# Substitutions in a nanobody directed at a KTSC domain-containing protein

The target was a KTSC domain-containing protein from Hyphomicrobiales, or possibly one domain of it: MAAKSLVESRRAEGKCEEVLIHVRFSPNGLVNTIDKCPEKLSAQDWFYHLCYAAPRHYQVFAGGRGVFRMQRSYFEAILSQNPS

The starting binder was a nanobody (VHH): QVQLQESGGGLVQAGGSLRLSCAASGNVVSIIEMGWYRQAPGKERELVASILGITRTNYADSVKGRFTISRDNAKNTVYLQMNSLKPEDTAVYYCAAASLARWLLSPLGDSSFNYWGQGTQVTVSS

Structure prediction before any mutation:
């Protein structure tokens, strides 16, 4: 399909991949596990920060699960991985 | 980069109240912690209040019960509500922010703030 060809062109010029951060909640509603949690932050603090930093990137799934889905460049901005 | 703009300073009588505001712009999604420092003439700059994320607050002992820090994420703004002001609260108040990357690299107990506002004067007359 034509959209597939355009994606291949953009890949050659740089990265446009998605980052997925899966979240699972305990029955009490607190975060049980969350992907890519930085070492010095609790899982709950990381979830709260992502809710602040990426509020429109969150999807809820059944079974006490969710995902933050965003472009890699957006996630890198959250992490400040491109220091000035 | 992140820019911080303070407002709300001024002259107030002892026992009065002021509310300081600090609006953040630029790469605000990278900010994990914000806070207020103050510096009186001839003294070292000291932490007044800080907020990590949205709920974890810390206060200097000298302001506990009188000052409240809060954060409005929709406006990328942190506030310092200052009640029961005393002449010894007279100082230049600075807004500060820490990016997540800087915060993660800093040793526990050390300041992680890497962005600073220009300061706003608060003067409490007796």
């Amino acid at each position: 399909m034509a959209a597939k060809s355009l994606v291949e062109s953009r890949r050659a010029e740089g990265k446009c991949e998605e980052v997925l951060i899966h979240v699972r909640f305990s029955p009490n509603g607190l975060v049980n596990t969350i992907d890519k949690c930085p070492e010095k932050l609790s899982a709950q603090d990381w979830f709260y920060h992502l809710c602040y930093a990426a509020p429109r990137h969150y999807q809820v799934f059944a079974g006490g699960r969710g995902v933050f889905r965003m472009q890699r460049s957006y996630f890198e901005a959250i992490l400040s991985q491109n220091p000035s | 980069q992140v820019q911080l703009q303070e407002s709300g300073g001024g002259l107030v009588q002892a026992g009065g109240s002021l509310r300081l505001s600090c609006a953040a712009s630029g790469n605000v999604v990278s900010i994990i912690e914000m806070g207020w420092y103050r510096q009186a003439p001839g003294k070292e700059r000291e932490l007044v209040a800080s907020i990590l994320g949205i709920t974890r607050t810390n206060y200097a002992d000298s302001v506990k019960g009188r000052f409240t820090i809060s954060r409005d994420n929709a406006k990328n703004t942190v506030y310092l509500q200052m009640n029961s002001l005393k002449p010894e609260d007279t100082a230049v108040y600075y807004c500060a922010a820490a990016s997540l990357a800087r915060w993660l690299l800093s040793p526990l107990g050390d300041s992680s703030f890497n962005y600073w506002g220009q300061g706003t004067q608060v003067t409490v007359s007796s």

The site combined helical target residues, notably Asp45, Trp46, His49, Tyr52, Ala53 and Ala77 through Leu79, with the loop residues Pro38, Lys40, Leu41 and Ser80. Of the nanobody's three binding loops, CDR1 lay against His49, Ala53, Ala77 and Ile78, CDR2 formed a salt bridge to Asp45, and CDR3 covered Pro38, Lys40, Leu41, Trp46 and Leu79. The framework met target Tyr52. Numbering is sequential along each chain and follows no antibody scheme.

All structures and outcomes here were computed, and none rests on a binding measurement. In each round, a script made substitutions in the leading design at that point, called the template.

## Round 1: Ile54 to Leu, Trp103 to Tyr, Leu104 to Phe

Changing Ile54 to Leu, Trp103 to Tyr and Leu104 to Phe left predicted binding about the same. In CDR3, Tyr103 still touched target Lys40 but lost the backbone hydrogen bond to it and the contact with Leu41, while Phe104 kept Pro38 and traded Lys40 for Leu79. Position 54 in CDR2 made no consistent contact either way. Gains and losses apparently balanced, and the template was retained.

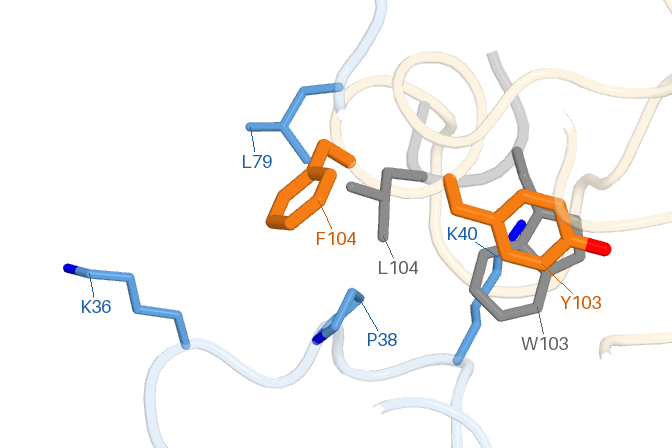
Leu104 to Phe and Trp103 to Tyr near target Pro38, Lys40 and Leu79 (blue), with old side chains (gray) overlaid on the new pose (new side chains orange). The close-ups each come from a single predicted structure, whose polar contacts are dashed; the discussion ignores those that don't recur across predictions.

## Round 2: Ile31 to Ser, Leu100 to Asp

With Ile31 to Ser and Leu100 to Asp, the modelled interaction got weaker, and the pair was discarded. Ile31 in CDR1 had only grazed the target, whereas Leu100 in CDR3 had rested against target Trp46 and Leu79. The variant could not be placed reliably. A charge on that hydrophobic patch was a plausible cause, although neither substitution was tested alone.

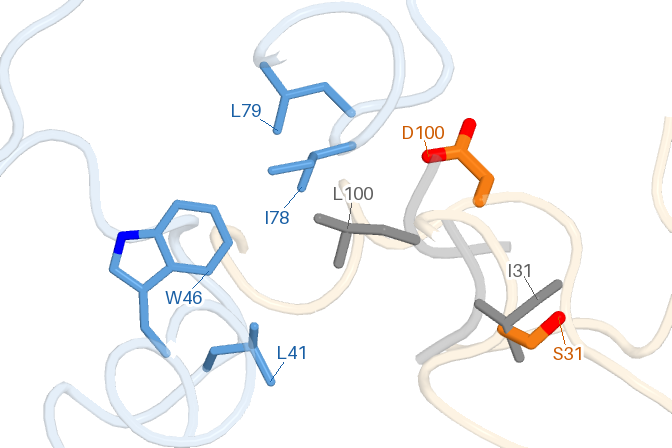
Leu100 to Asp and Ile31 to Ser, superimposed on the template's pose, with target Leu41, Trp46, Ile78 and Leu79.

## Round 3: Ile32 to Asn

Ile32 to Asn produced a far poorer predicted binder and was rejected. This CDR1 isoleucine had lain against target His49, and without it no dependable binding geometry emerged. Asparagine is similar in size but polar, which suggested that the position needed a nonpolar surface against the histidine ring.

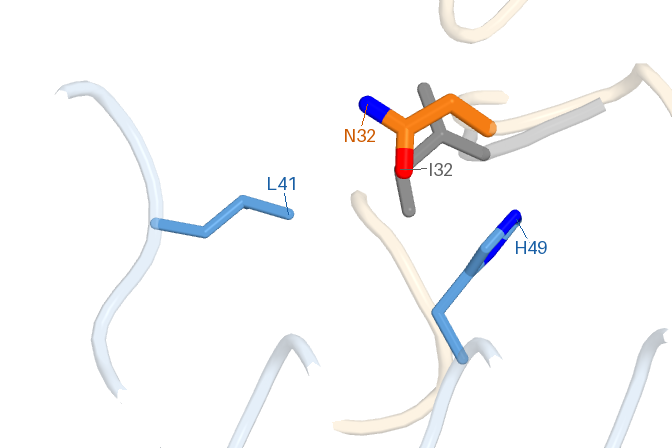
Ile32 to Asn beside target Leu41 and His49.

## Round 4: Ile31 to Thr

Ile31 to Thr made no appreciable difference in silico, so the template stood. Both side chains only brushed target His49 and Tyr52. Unlike its neighbour in CDR1, position 31 seemed peripheral enough to accept a polar group.

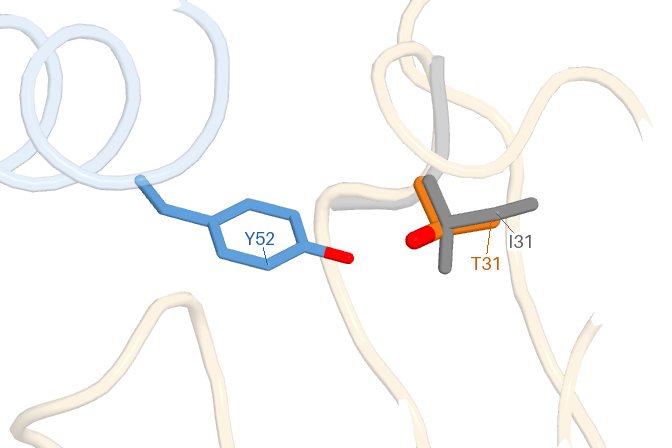
Ile31 to Thr with target Tyr52.

## Round 5: Leu104 to Tyr

The Leu104 to Tyr variant was expected to bind about as well as the template and was not adopted. Leucine had contacted target Pro38 and Lys40; tyrosine kept Pro38, reached Leu79 and hydrogen-bonded to the backbone of Lys36. Among other shifts, binder Ser106 lost its backbone hydrogen bond to target Lys40, so the new contacts may simply have replaced old ones.

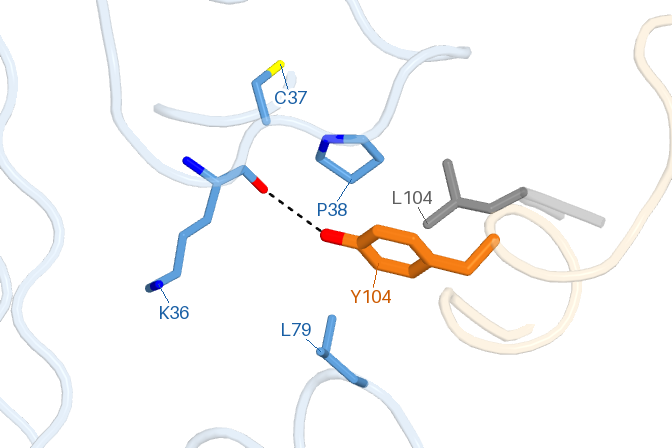
Leu104 to Tyr near target Lys36, Pro38 and Leu79, with the old binder overlaid on the new pose.

## Round 6: Val29 to Glu, Leu104 to Asp, Ser106 to Asp

Together, Val29 to Glu, Leu104 to Asp and Ser106 to Asp were predicted to weaken binding greatly, and all were dropped. Val29 in CDR1 had nestled among target Ala53, Ala77 and Ile78, while both CDR3 residues had engaged Lys40. The new complex was too uncertain to interpret. Burying glutamate among nonpolar groups could have been costly, but its effect was not isolated.

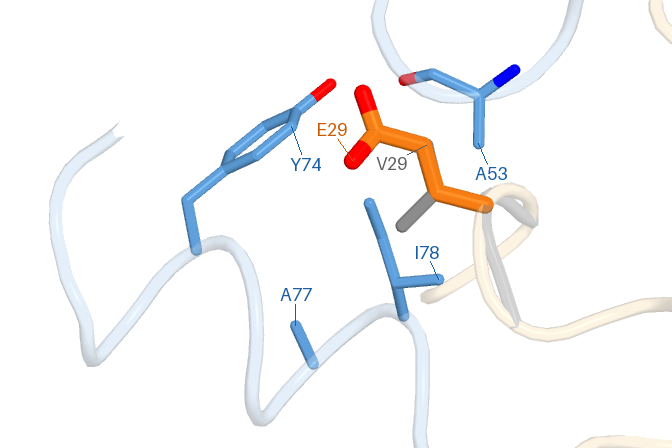
Val29 to Glu, superimposed on the template's pose, with target Ala53, Tyr74, Ala77 and Ile78.

## Round 7: Val29 to Asn, Ile32 to Met, Ser106 to Tyr

The design carrying Val29 to Asn, Ile32 to Met and Ser106 to Tyr underperformed severely in silico and was set aside. It had no trustworthy placement on the target. Two branched, nonpolar CDR1 residues around target His49 had been replaced, and a bulky ring introduced where serine had bonded to Lys40. Any of these could have contributed.

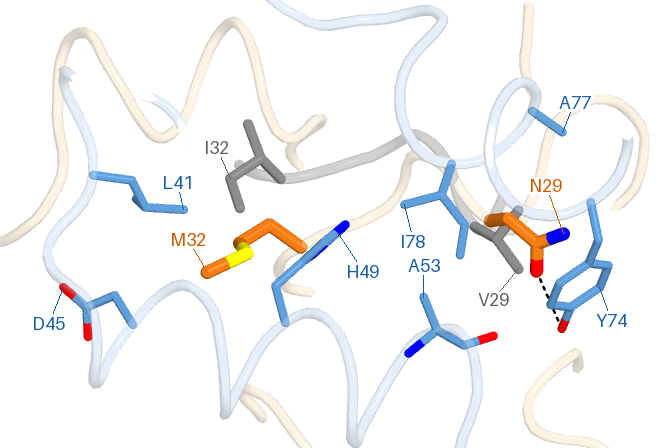
Val29 to Asn and Ile32 to Met with target Leu41, His49, Ala53, Ala77 and Ile78.

## Round 8: Ser99 to Trp

Ser99 to Trp was predicted to weaken binding and was not kept. The CDR3 serine had made only glancing contact with target Ser80, and the variant's position remained unresolved. Tryptophan may have been too large to fit beside binder Leu100, though the contacts did not establish this.

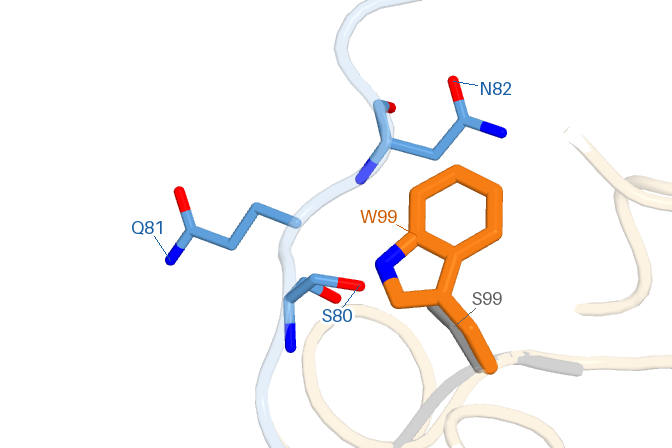
Ser99 to Trp near target Ser80, Gln81 and Asn82.

## Round 9: Val29 to Ser, Ala101 to Asp, Trp103 to Ile

Combining Val29 to Ser, Ala101 to Asp and Trp103 to Ile gave a poorer predicted binder, leaving the template unchanged. The substitutions removed nonpolar surface facing target Ala53 and Ile78, added a charge near Leu79, and took away the aromatic ring against Lys40 and Leu41. With no reliable model of the complex and three simultaneous changes, the cause stayed open.

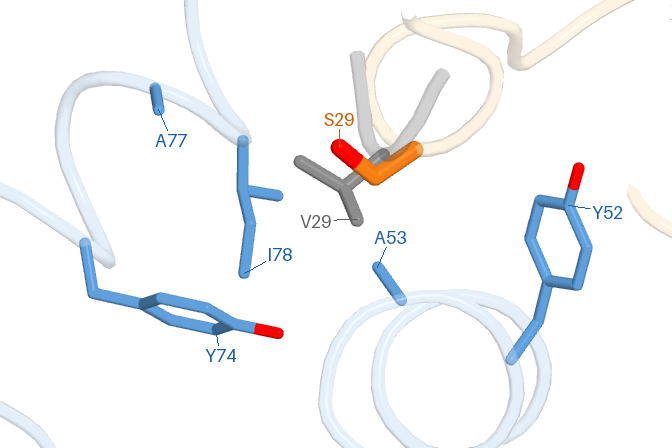
Val29 to Ser with target Tyr52, Ala53, Tyr74, Ala77 and Ile78.

## Round 10: Ile31 to Leu

After Ile31 to Leu, the modelled interaction was essentially unchanged, and the template kept its isoleucine. Leucine skimmed target His49 and Tyr52 just as isoleucine and threonine had, again pointing to a tolerant position.

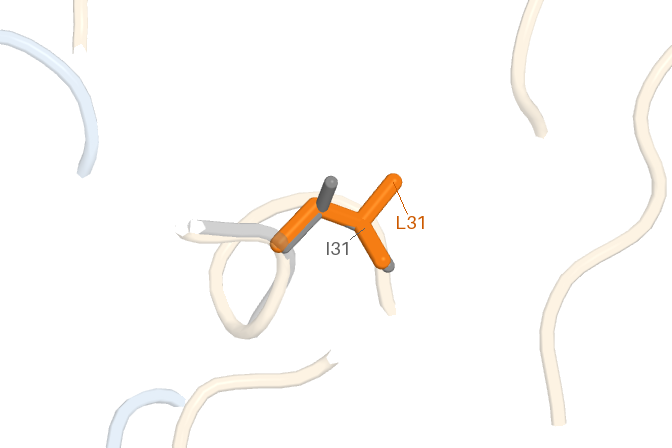
Ile31 to Leu, with no target residue close enough to be drawn.

## Round 11: Val29 to Ile

Val29 to Ile was predicted to strengthen binding, and this variant became the template. Isoleucine preserved the backbone hydrogen bond to target His49 and the contacts with Ala53, Ala77 and Ile78, and also reached Tyr74. Neighbouring binder Ser30 gained packing against target Ser80. The extra carbon probably filled the hydrophobic pocket more completely while retaining valine's branched shape.

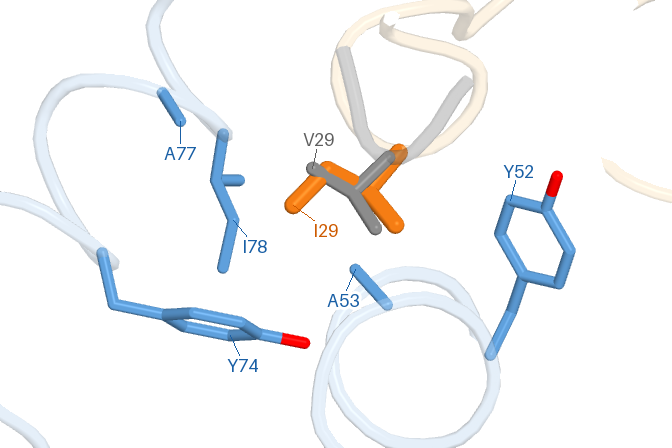
Val29 to Ile with target Tyr52, Ala53, Tyr74, Ala77 and Ile78.

## Round 12: Ile31 to Leu, Ser99 to Asn, Leu105 to Ser

The design with Ile31 to Leu, Ser99 to Asn and Leu105 to Ser outperformed the template in silico and replaced it. Asn99 settled against target Ser80, which serine had scarcely reached, and binder Leu100 gained a backbone hydrogen bond to the same residue. Leu31 remained marginal, while Ser105 in CDR3 gave up a faint contact with target Lys40. The closer fit at Ser80 offered a likely explanation, although Asn99 was not tested separately.

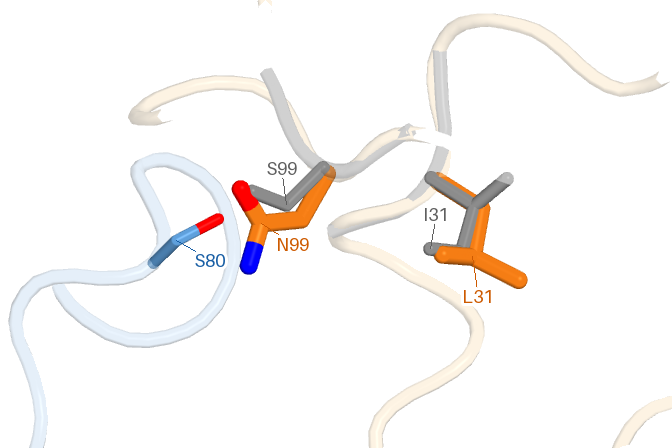
Ile31 to Leu and Ser99 to Asn with target Ser80.

## Round 13: Gly53 to Ala, Ile54 to Met, Trp103 to Tyr

With Gly53 to Ala, Ile54 to Met and Trp103 to Tyr, the modelled interaction got stronger, and all three were carried forward. Two CDR2 positions that had lacked stable contacts now joined the interface: binder Ala53 met target Asp45, and Met54 met Tyr52. Adjacent binder Thr55 also picked up target Tyr48. Tyr103 reproduced tryptophan's contacts with target Lys40 and Leu41, so the gain plausibly arose in CDR2, though no single substitution could be credited.

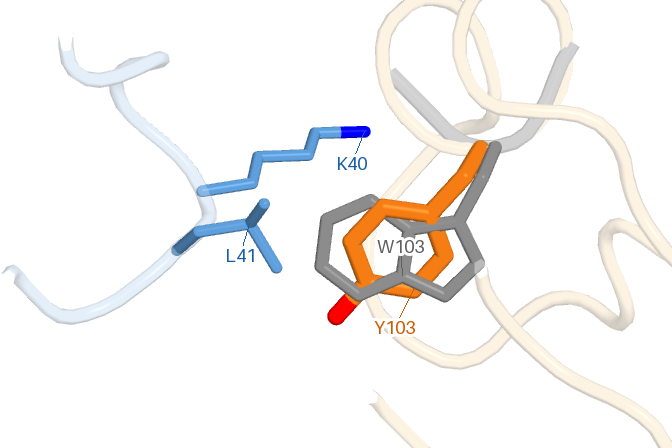
Trp103 to Tyr beside target Lys40 and Leu41.

## Round 14: Val28 to Tyr, Ile32 to His, Tyr103 to Met

The variant bearing Val28 to Tyr, Ile32 to His and Tyr103 to Met was expected to be a much weaker binder and was abandoned. In the template, Val28 in CDR1 had hardly reached target Tyr52, Ile32 had contacted Leu41 and His49, and Tyr103 had covered Lys40 and Leu41. No credible arrangement was found for the variant. The result fitted the earlier sensitivity of position 32, without clearing the other two substitutions.

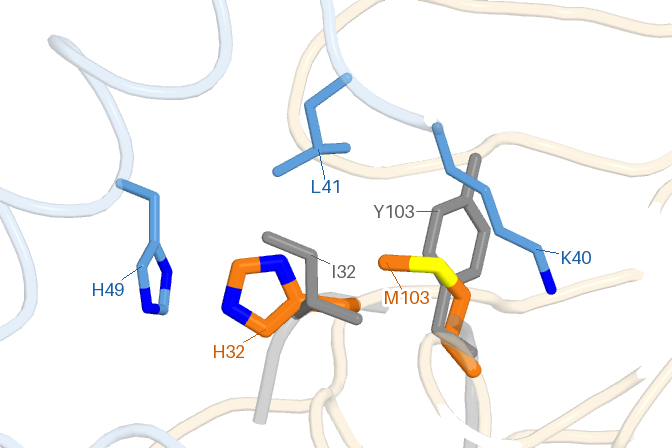
Tyr103 to Met and Ile32 to His with target Lys40, Leu41 and His49.

## Round 15: Leu104 to Asp

Leu104 to Asp left predicted binding roughly level, and leucine was retained. It had rested on target Pro38 and made a backbone hydrogen bond to Lys40, whereas aspartate only grazed Pro38, Glu39 and Lys40. Binder Leu100 gained a contact with Pro38, perhaps in compensation. This tolerance suggested that Asp104 alone did not explain round 6, although the template had since changed.

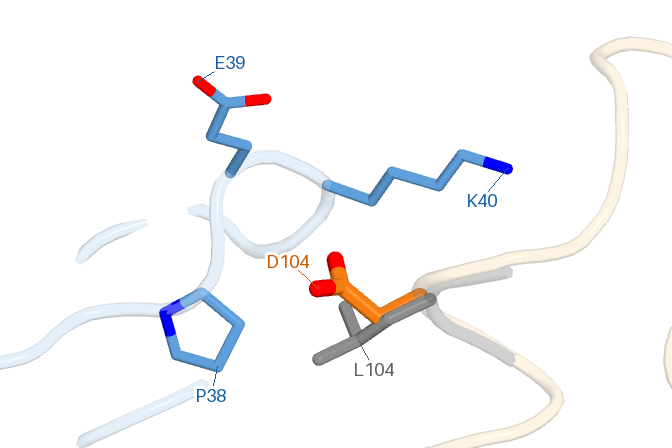
Leu104 to Asp near target Pro38, Glu39 and Lys40.

## Round 16: Met54 to Val, Thr55 to Tyr

Met54 to Val and Thr55 to Tyr yielded a better predicted binder, and both were adopted. Val54 kept methionine's contact with target Tyr52 and added Tyr48. Tyr55 retained threonine's contact with Tyr48 while also lying against Asp45 and hydrogen-bonding to it. The pair appeared to suit a helix face offering both aromatic rings and a carboxylate, though their contributions were not separated.

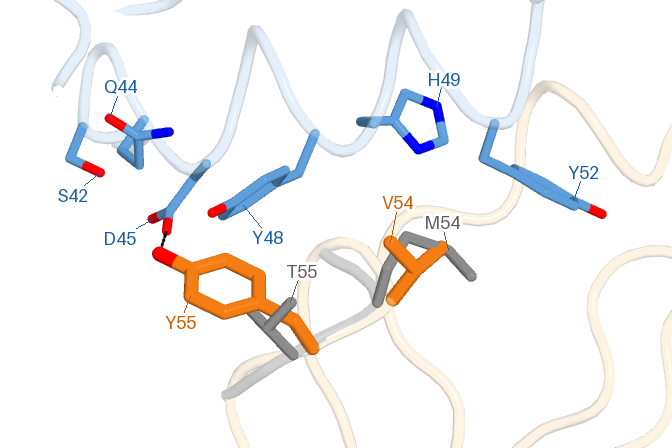
Thr55 to Tyr and Met54 to Val with target Asp45, Tyr48, His49 and Tyr52.

## The final design

The design from round 16 was the best overall and was expected to be a far stronger binder than the starting nanobody: QVQLQESGGGLVQAGGSLRLSCAASGNVISLIEMGWYRQAPGKERELVASILAVYRTNYADSVKGRFTISRDNAKNTVYLQMNSLKPEDTAVYYCAAANLARYLSSPLGDSSFNYWGQGTQVTVSS

It differed from the start by Ile29 and Leu31 in CDR1, Ala53, Val54 and Tyr55 in CDR2, and Asn99, Tyr103 and Ser105 in CDR3. Its interface was predicted with confidence.

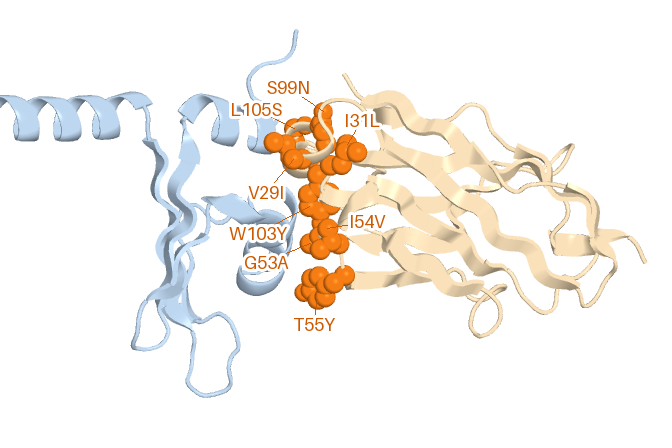
The final complex, with the target pale blue, the binder pale orange and side chains that differ from the start as orange spheres.

## What the target wants from a binder

The predictions favored branched, nonpolar side chains at three binder positions: Ile29 in the pocket of target Ala53, Tyr74 and Ile78, Ile32 against Leu41 and His49, and Leu100 on Trp46 and Leu79. Single substitutions supported the first two, while the third was inferred from a pair.

Around this core, they favored a CDR2 that covered target Asp45, Tyr48 and Tyr52, using compact nonpolar residues at binder positions 53 and 54, tyrosine at 55 and the unchanged Arg56 salt bridge. In CDR3, the preferred designs had asparagine at 99 beside target Ser80, an aromatic ring at 103, and backbone hydrogen bonds to target Lys40. Binder positions 31 and 104 accepted varied side chains.

The predictions argued against tryptophan at binder position 99 and against replacing Ile32, since every variant lacking it fared much worse. Polar or charged residues at 29 and aspartate at 100 were also disfavored, although these were seen only alongside other substitutions.